The target is a nitrite reductase/ring-hydroxylating ferredoxin subunit from Algoriphagus, possibly one domain of a longer protein.

Target sequence: MGTFTLGKSRGQVLDMIPEWTINKIHVGEQVIALVRIDVNFHAFQTECPHRGTSLIHGSLTDDCEIICPLHYYRFDLKTVAGKVGSCGDLKIYDTELTDEGLKIFILSV

Starting binder sequence: PRRREIARLLTRYYREYLGYSLATARRLAAAFIRDIGVPRISRELREFARQEAARGRTPTDPAAGLFLLRRLRVWYLAPN

Structure prediction before any mutation:
Amino acid sequence: MGTFTLGKSRGQVLDMIPEWTINKIHVGEQVIALVRIDVNFHAFQTECPHRGTSLIHGSLTDDCEIICPLHYYRFDLKTVAGKVGSCGDLKIYDTELTDEGLKIFILSV
Amino acid sequence: PRRREIARLLTRYYREYLGYSLATARRLAAAFIRDIGVPRISRELREFARQEAARGRTPTDPAAGLFLLRRLRVWYLAPN
């Protein structure tokens, strides 16, 4: 379990991460995906649960879903905290946008 | 830009923008350069320089670092 912080302030993080982009974040030895929509951040696994294809090359819908580029499976990124996506359970990591930056919480498996 | 110049730019960015120690910033910069590669980083930095020249500005290291990381959409973090 680890906590990682992106940026040093709320404003800096919003400047660093444009809306509607899929960003690759190296958190120690692990790699995750990060998407910003407005002031909400969605951190999730890079590998598609279906066949392991990298979601970094996927696309986003207006309904805050990530689309796998191989077979176009959709995974809902808008969840109640701690919930997984749709079919094939996408691992989502908790985030917290604070005045000291965006905190990303990586739980051990 | 050569590997050493890129490493200095990224190390400074990690220290100033992300608040890491010198040792950690150097390690993260090295990992970024290893994974992305000097040729691709150099292309992006030349593009940044062209954009700044079009605006009549001289590129700065913090601005170049931010441009690079946002353009490539890859970030390296260390534990808190």

Structures and changes in binding alike are what a structure prediction model expects; nothing here was measured, and real binding may differ.

Introducing Y76E into the binder was predicted to lower its affinity for the target, by a plain margin. Y76 sat on the binder's edge strand, where its side chain lay against the target's H26 and shared a hydrogen bond with it. In the mutant, E76 still lay against H26, but the hydrogen bond was gone. The neighboring binder residue L77 picked up a contact with the target's V27, which evidently did not make up for the change. A likely reason is that glutamate lacks the aromatic ring that tyrosine offered to the histidine. The parent sequence kept Y76.

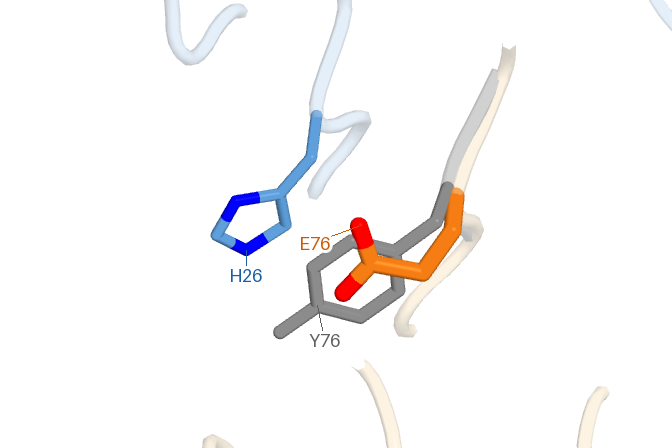
Close-up of Y76E with the target's H26, showing the old side chain in gray, the new one in orange and the target residue in blue. Only one of the repeated predictions is pictured each time, with dashes for its possible hydrogen bonds; the description keeps to bonds found in a majority of the models.

Where V74F was made, this binder's affinity was predicted to slip badly. V74 began the same binder strand, with its side chain against the target's K24. F74 kept that contact, and the binder's L77 gained one with the target's V27. The losses lay further along: the binder's Y76 no longer hydrogen-bonded to the target's H26, and the binder's N80 no longer touched the target's F4. Phenylalanine is much bulkier than valine, so the swap may have disturbed the strand around it while holding its own contact. The parent sequence stayed as it was.

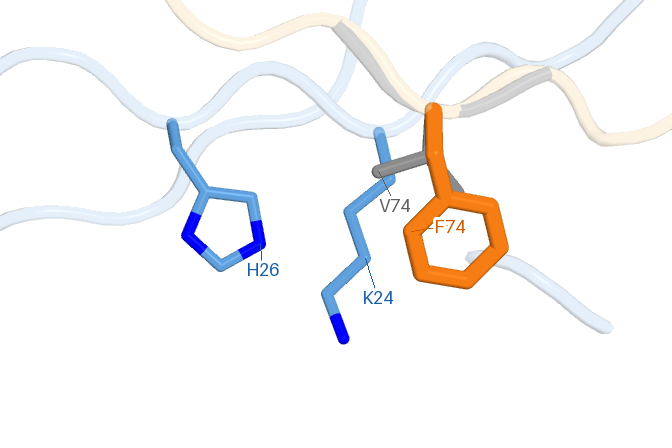
Close-up of V74F with the target's K24 and H26.

V74P is worth a look, because it was predicted to impair binding to the target severely. The position was the same, and the parent's V74 again rested on the target's K24. With proline there, the model could not place the mutant on the target with any confidence, so there were no new contacts to compare. Proline has no backbone N-H to give to a hydrogen bond and fits poorly in a strand, which probably explains the failure. V74 was retained.

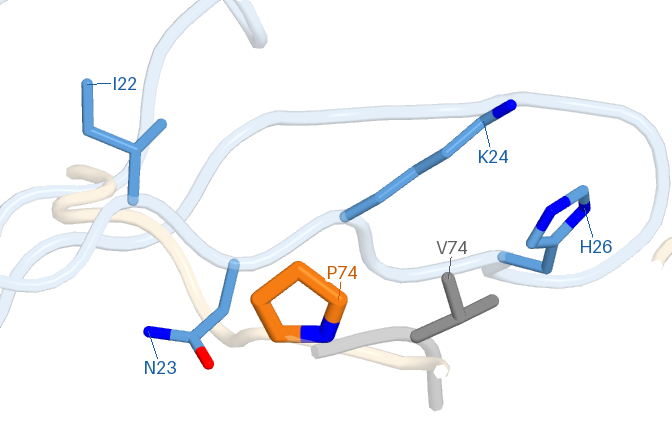
Close-up of V74P, laid onto the earlier design's pose, with the target's I22, N23, K24 and H26.

Introducing R73G into the binder was predicted to keep its affinity for the target about the same. R73 sat in the loop just before the strand. Its side chain lay against the target's T21 and N23, while its backbone paired with the backbone of the target's K24. Glycine gave up the side-chain contacts and kept the backbone pairing; the binder's V74 also lost its contact with K24. The arginine side chain therefore seems to have contributed little overall, with the backbone link perhaps mattering more. The swap was not carried forward.

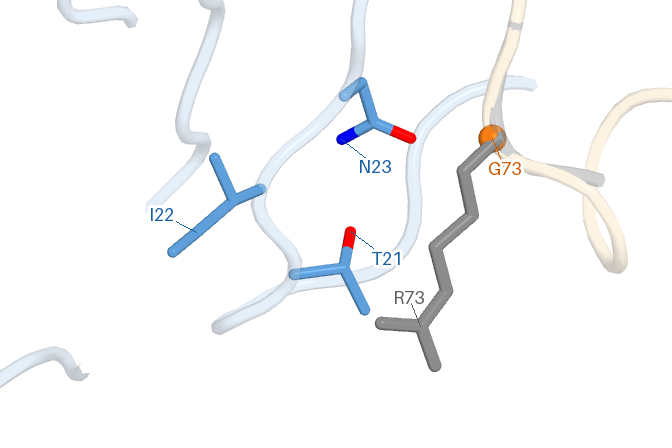
Close-up of R73G with the target's T21, I22 and N23.

Where A78L was made, this binder's affinity was predicted to slip, by a plain margin. A78 sat in the loop after the strand and made only marginal contact with the target's F4. The larger L78 did no better there. Elsewhere, the binder's L77 reached the target's V27, but the backbone hydrogen bond from the binder's E16 to the target's K8 was lost, as was the one between the binder's Y76 and the target's H26. The added bulk may have cost more in these neighboring contacts than it returned. A78 stayed in the parent sequence.

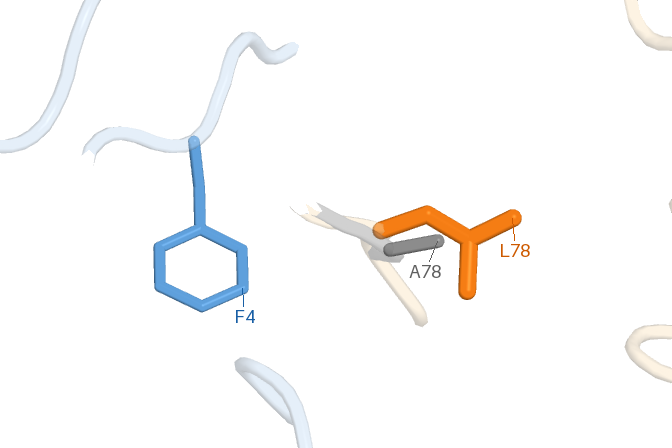
Close-up of A78L with the target's F4.

Y13F is worth a look, because it was predicted to improve binding to the target, by a plain margin. Y13 lay on the binder's first helix, at the fringe of the interface, just grazing the target's M16. F13, which differs only in lacking the hydroxyl group, had no steady contact with the target at all. The interface contacts don't explain the gain. The swap was carried forward, so the parent sequence now had F13.

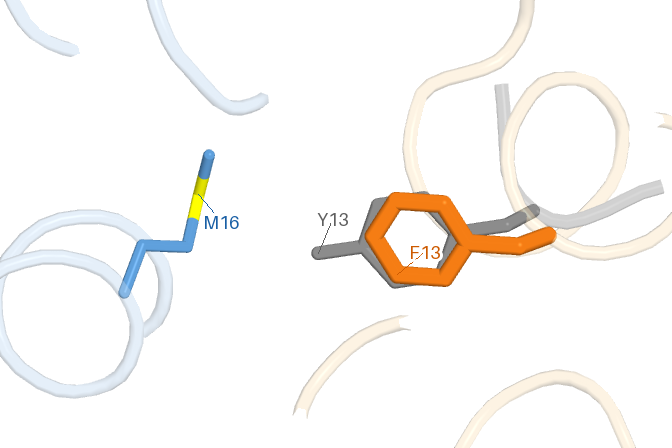
Close-up of Y13F with the target's M16.

Introducing R73D into the binder was predicted to lower its affinity for the target by a large margin. In the parent, R73 still touched the target's T21 and N23 and paired through its backbone with K24. D73 kept the backbone pairing but not the side-chain contacts, and the binder's Y76 lost its hydrogen bond to the target's H26. Glycine had also given up the side-chain contacts here, without much penalty, so their loss alone is a poor explanation. The negative charge that aspartate brings is a more plausible one. R73 remained.

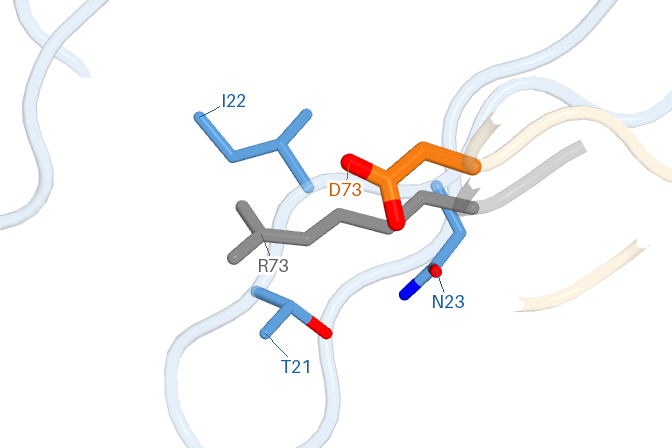
Close-up of R73D with the target's T21, I22 and N23.

Where E16Q was made, this binder's affinity was predicted to be preserved, near enough. E16 sat on the binder's first helix, with its side chain only grazing the target's K8. Q16 grazed it in the same way. The residue's firmer link to K8 was a hydrogen bond from its backbone, which does not depend on the side chain's charge. That probably explains why removing the charge made so little difference. The parent sequence kept E16.

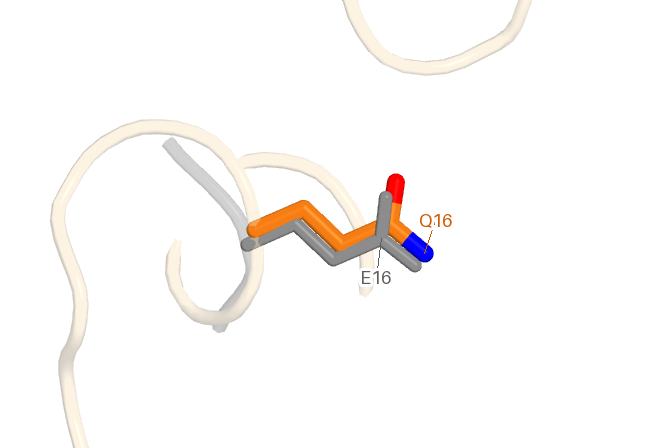
Close-up of E16Q, where no target residue is close enough to be drawn.

L18E is worth a look, because it was predicted to improve binding to the target, by a plain margin. L18 was on the binder's first helix, with its side chain against the target's M16. E18 left M16, settled against the target's L6 and hydrogen-bonded to the backbone of G7. Nearby, the binder's Y17 exchanged a backbone hydrogen bond to the target's Q12 for backbone pairing with K8, and the binder's W75 gained a hydrogen bond to N23. A polar, charged side chain could use the exposed backbone of the target's loop in a way leucine could not. The swap was carried forward, and the parent sequence now had F13 and E18.

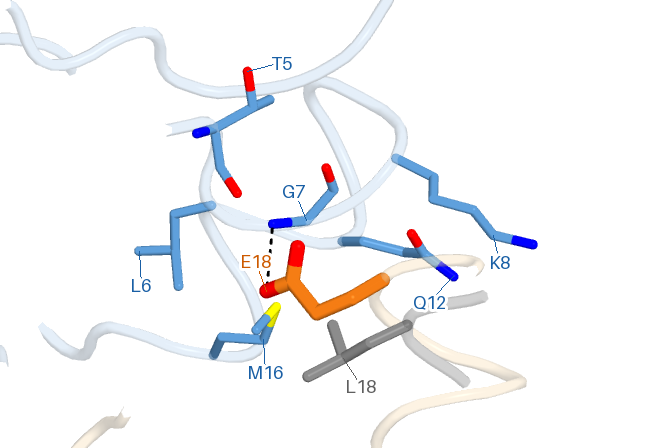
Close-up of L18E with the target's T5, L6, G7, K8, Q12 and M16.

Introducing R73Y into the binder was predicted to lower its affinity for the target, by a plain margin. Y73 reproduced everything listed for R73: side-chain contact with the target's T21 and N23, and backbone pairing with K24. The contacts therefore don't explain the drop. Tyrosine is uncharged and aromatic where arginine is positive and flexible, but nothing in the modelled interface shows which difference counted. R73 stayed in place.

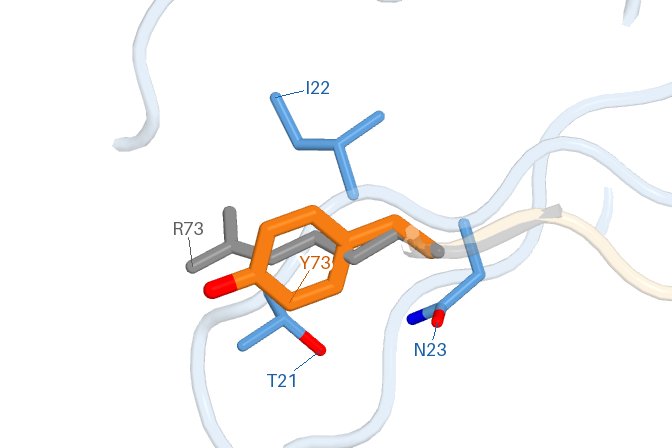
Close-up of R73Y with the target's T21, I22 and N23.

Where V74E was made, this binder's affinity was predicted to slip badly. On paper, a negative side chain facing the target's K24 might look attractive, since the charges are opposite. Yet the model could not settle the mutant on the target with confidence, and no new contact with K24 could be read from it. Glutamate is charged and hydrophilic where valine is greasy and compact, which may not suit this stretch of strand. The parent sequence kept V74.

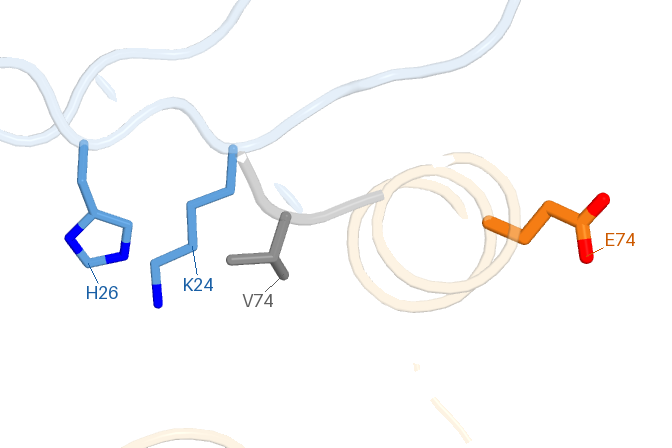
Close-up of V74E, laid onto the earlier design's pose, with the target's K24 and H26.

A78R is worth a look, because it was predicted to impair binding to the target severely. For all its length, R78 made only marginal contact with the target's F4 and T5. On the first helix, the binder's E18 lost both its contact with the target's L6 and its hydrogen bond to the backbone of G7, while the backbone hydrogen bonding of the binder's Y17 moved from K8 to Q12. The binder's L77 did gain a contact with V27. A long, charged side chain appears to have been a poor fit in this loop. A78 was kept.

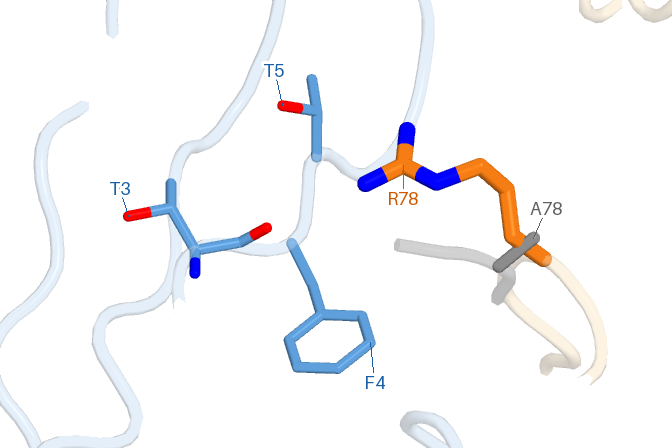
Close-up of A78R with the target's T3, F4 and T5.

Introducing L77M into the binder was predicted to lower its affinity for the target, by a plain margin. L77 lay on the binder's strand against the target's F4, L6 and I25, with its backbone paired to that of H26. M77 kept all of this and added contact with T5. The losses were again on the first helix: the binder's E18 let go of the target's L6 and G7, and its Y17 lost the backbone pairing with K8. Methionine is more flexible than leucine and may have filled the greasy pocket less firmly. L77 remained.

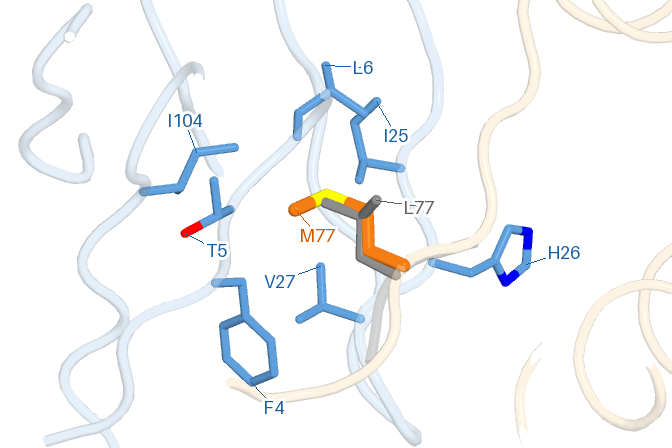
Close-up of L77M with the target's F4, T5, L6, I25, H26, V27 and I104.

Where E18A was made, this binder's affinity was predicted to slip, by a plain margin. E18 had been resting on the target's L6 and hydrogen-bonding to the backbone of G7. A18 could do neither and only grazed K8. The backbone pairing between the binder's Y17 and the target's K8 disappeared too, as did the hydrogen bond from the binder's W75 to N23, although W75 gained contact with L6. Alanine has no polar group in its side chain, so losing the link to G7 is a reasonable explanation. E18 stayed.

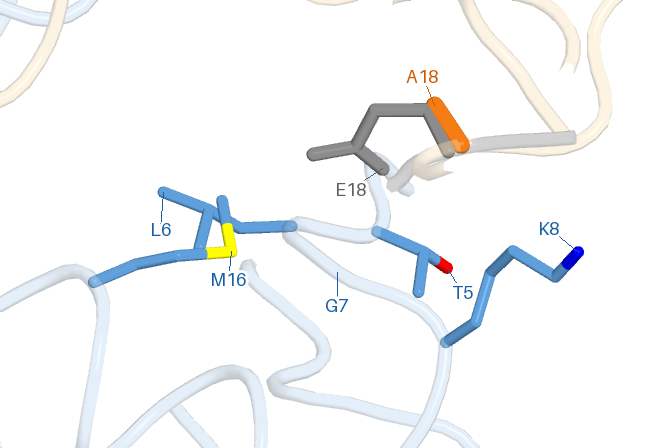
Close-up of E18A with the target's T5, L6, G7, K8 and M16.

P79E is worth a look, because it was predicted not to move binding to the target much. P79 sat in the binder's closing loop, against the target's F4, and E79 held the same contact. The binder's W75 gained contact with the target's L6, while its Y17 lost the backbone pairing with K8. Keeping the contact with F4 may be why so different a side chain was tolerated. The parent sequence kept P79.

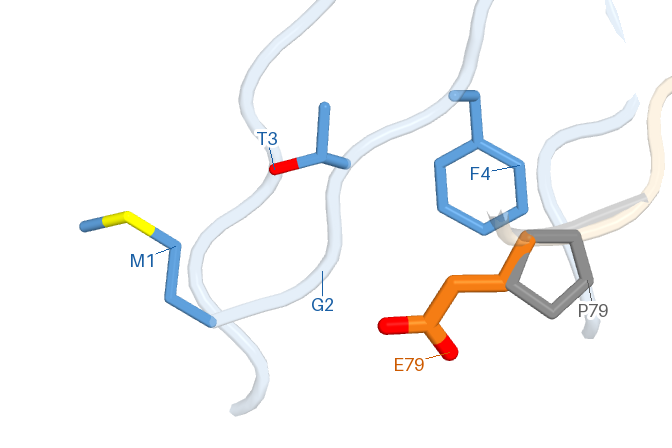
Close-up of P79E with the target's M1, G2, T3 and F4.

Introducing R15N into the binder was predicted to keep its affinity for the target about the same. R15, on the first helix, had only grazed the target's K8, and N15 had no steady contact. Around it, the binder's E16 lost its backbone hydrogen bond to K8. The binder's Y17 shifted to a different backbone hydrogen bond with K8, packed against that residue, and exchanged its packing on Q12 for a hydrogen bond. These gains and losses may roughly have cancelled. R15 was retained.

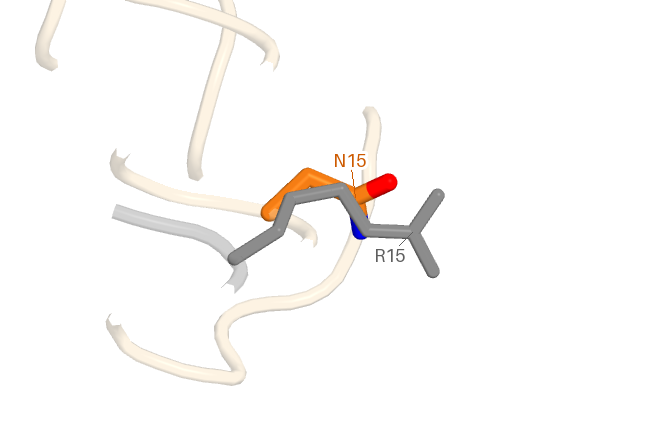
Close-up of R15N, with the old binder laid onto the new pose and no target residue close enough to be drawn.

Where F67W was made, this binder's affinity was predicted to climb, by a plain margin. Position 67 was on the binder's fourth helix, and neither F67 nor W67 had a steady contact with the target. The larger aromatic ring may have helped the binder hold its own shape, but the interface contacts don't explain the gain. The swap was carried forward, giving a parent sequence with F13, E18 and W67.

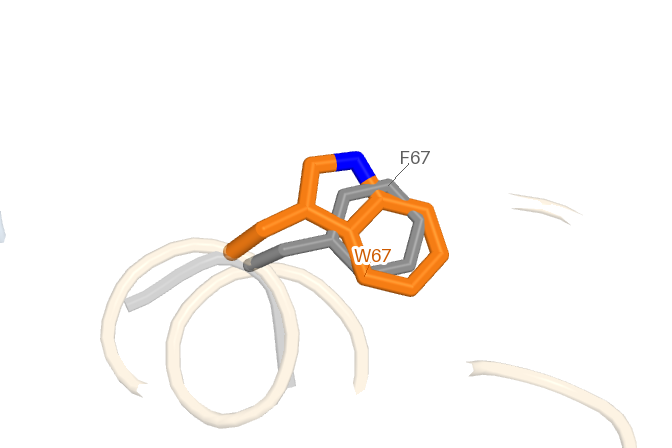
Close-up of F67W, where no target residue is close enough to be drawn.

L69M is worth a look, because it was predicted to leave binding to the target about where it was. L69 was also on the fourth helix, without steady target contact, and M69 was no different. The binder's W75 gained contact with the target's N23, to little apparent effect. Both side chains are greasy and similar in size, which fits the small change. L69 stayed.

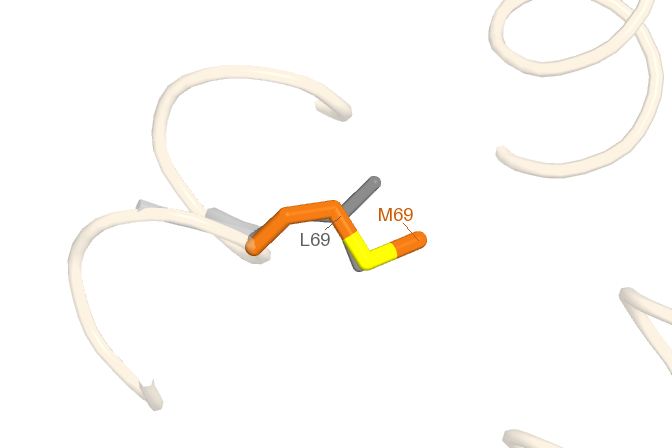
Close-up of L69M, where no target residue is close enough to be drawn.

The best design was therefore the starting binder with Y13F, L18E and F67W, and its predicted binding was far better than the start's.

Final binder sequence: PRRREIARLLTRFYREYEGYSLATARRLAAAFIRDIGVPRISRELREFARQEAARGRTPTDPAAGLWLLRRLRVWYLAPN

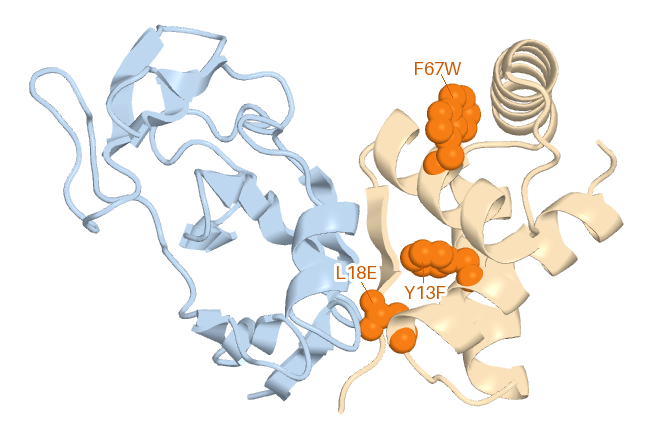
The whole final complex, with the target in pale blue, the binder in pale orange and the side chains that differ from the start as orange spheres.

The predictions favor a binder that lays a strand along the target's K24 to H26 and braces it with helices. At 74 they favor compact, greasy valine: phenylalanine, proline and glutamate all fared far worse. At 77 leucine did better than methionine against the target's F4, L6 and I25, and at 76 tyrosine did better than glutamate beside H26. Position 75 was never varied, but its tryptophan has broad contacts that look worth keeping. At 73 arginine or glycine would serve; tyrosine was worse and aspartate much worse. Position 78 is best left as small alanine, while 79 accepted either proline or glutamate.

On the first helix, glutamate at 18 was favored over both leucine and alanine, probably for its link to the backbone of the target's G7. Positions 15 and 16 tolerated the changes tried. On the fourth helix, R70 forms a salt bridge with the target's D15 and, though untested, looks worth keeping. The gains from F13 and W67 came without steady target contacts, so they are useful choices here whose cause remains open.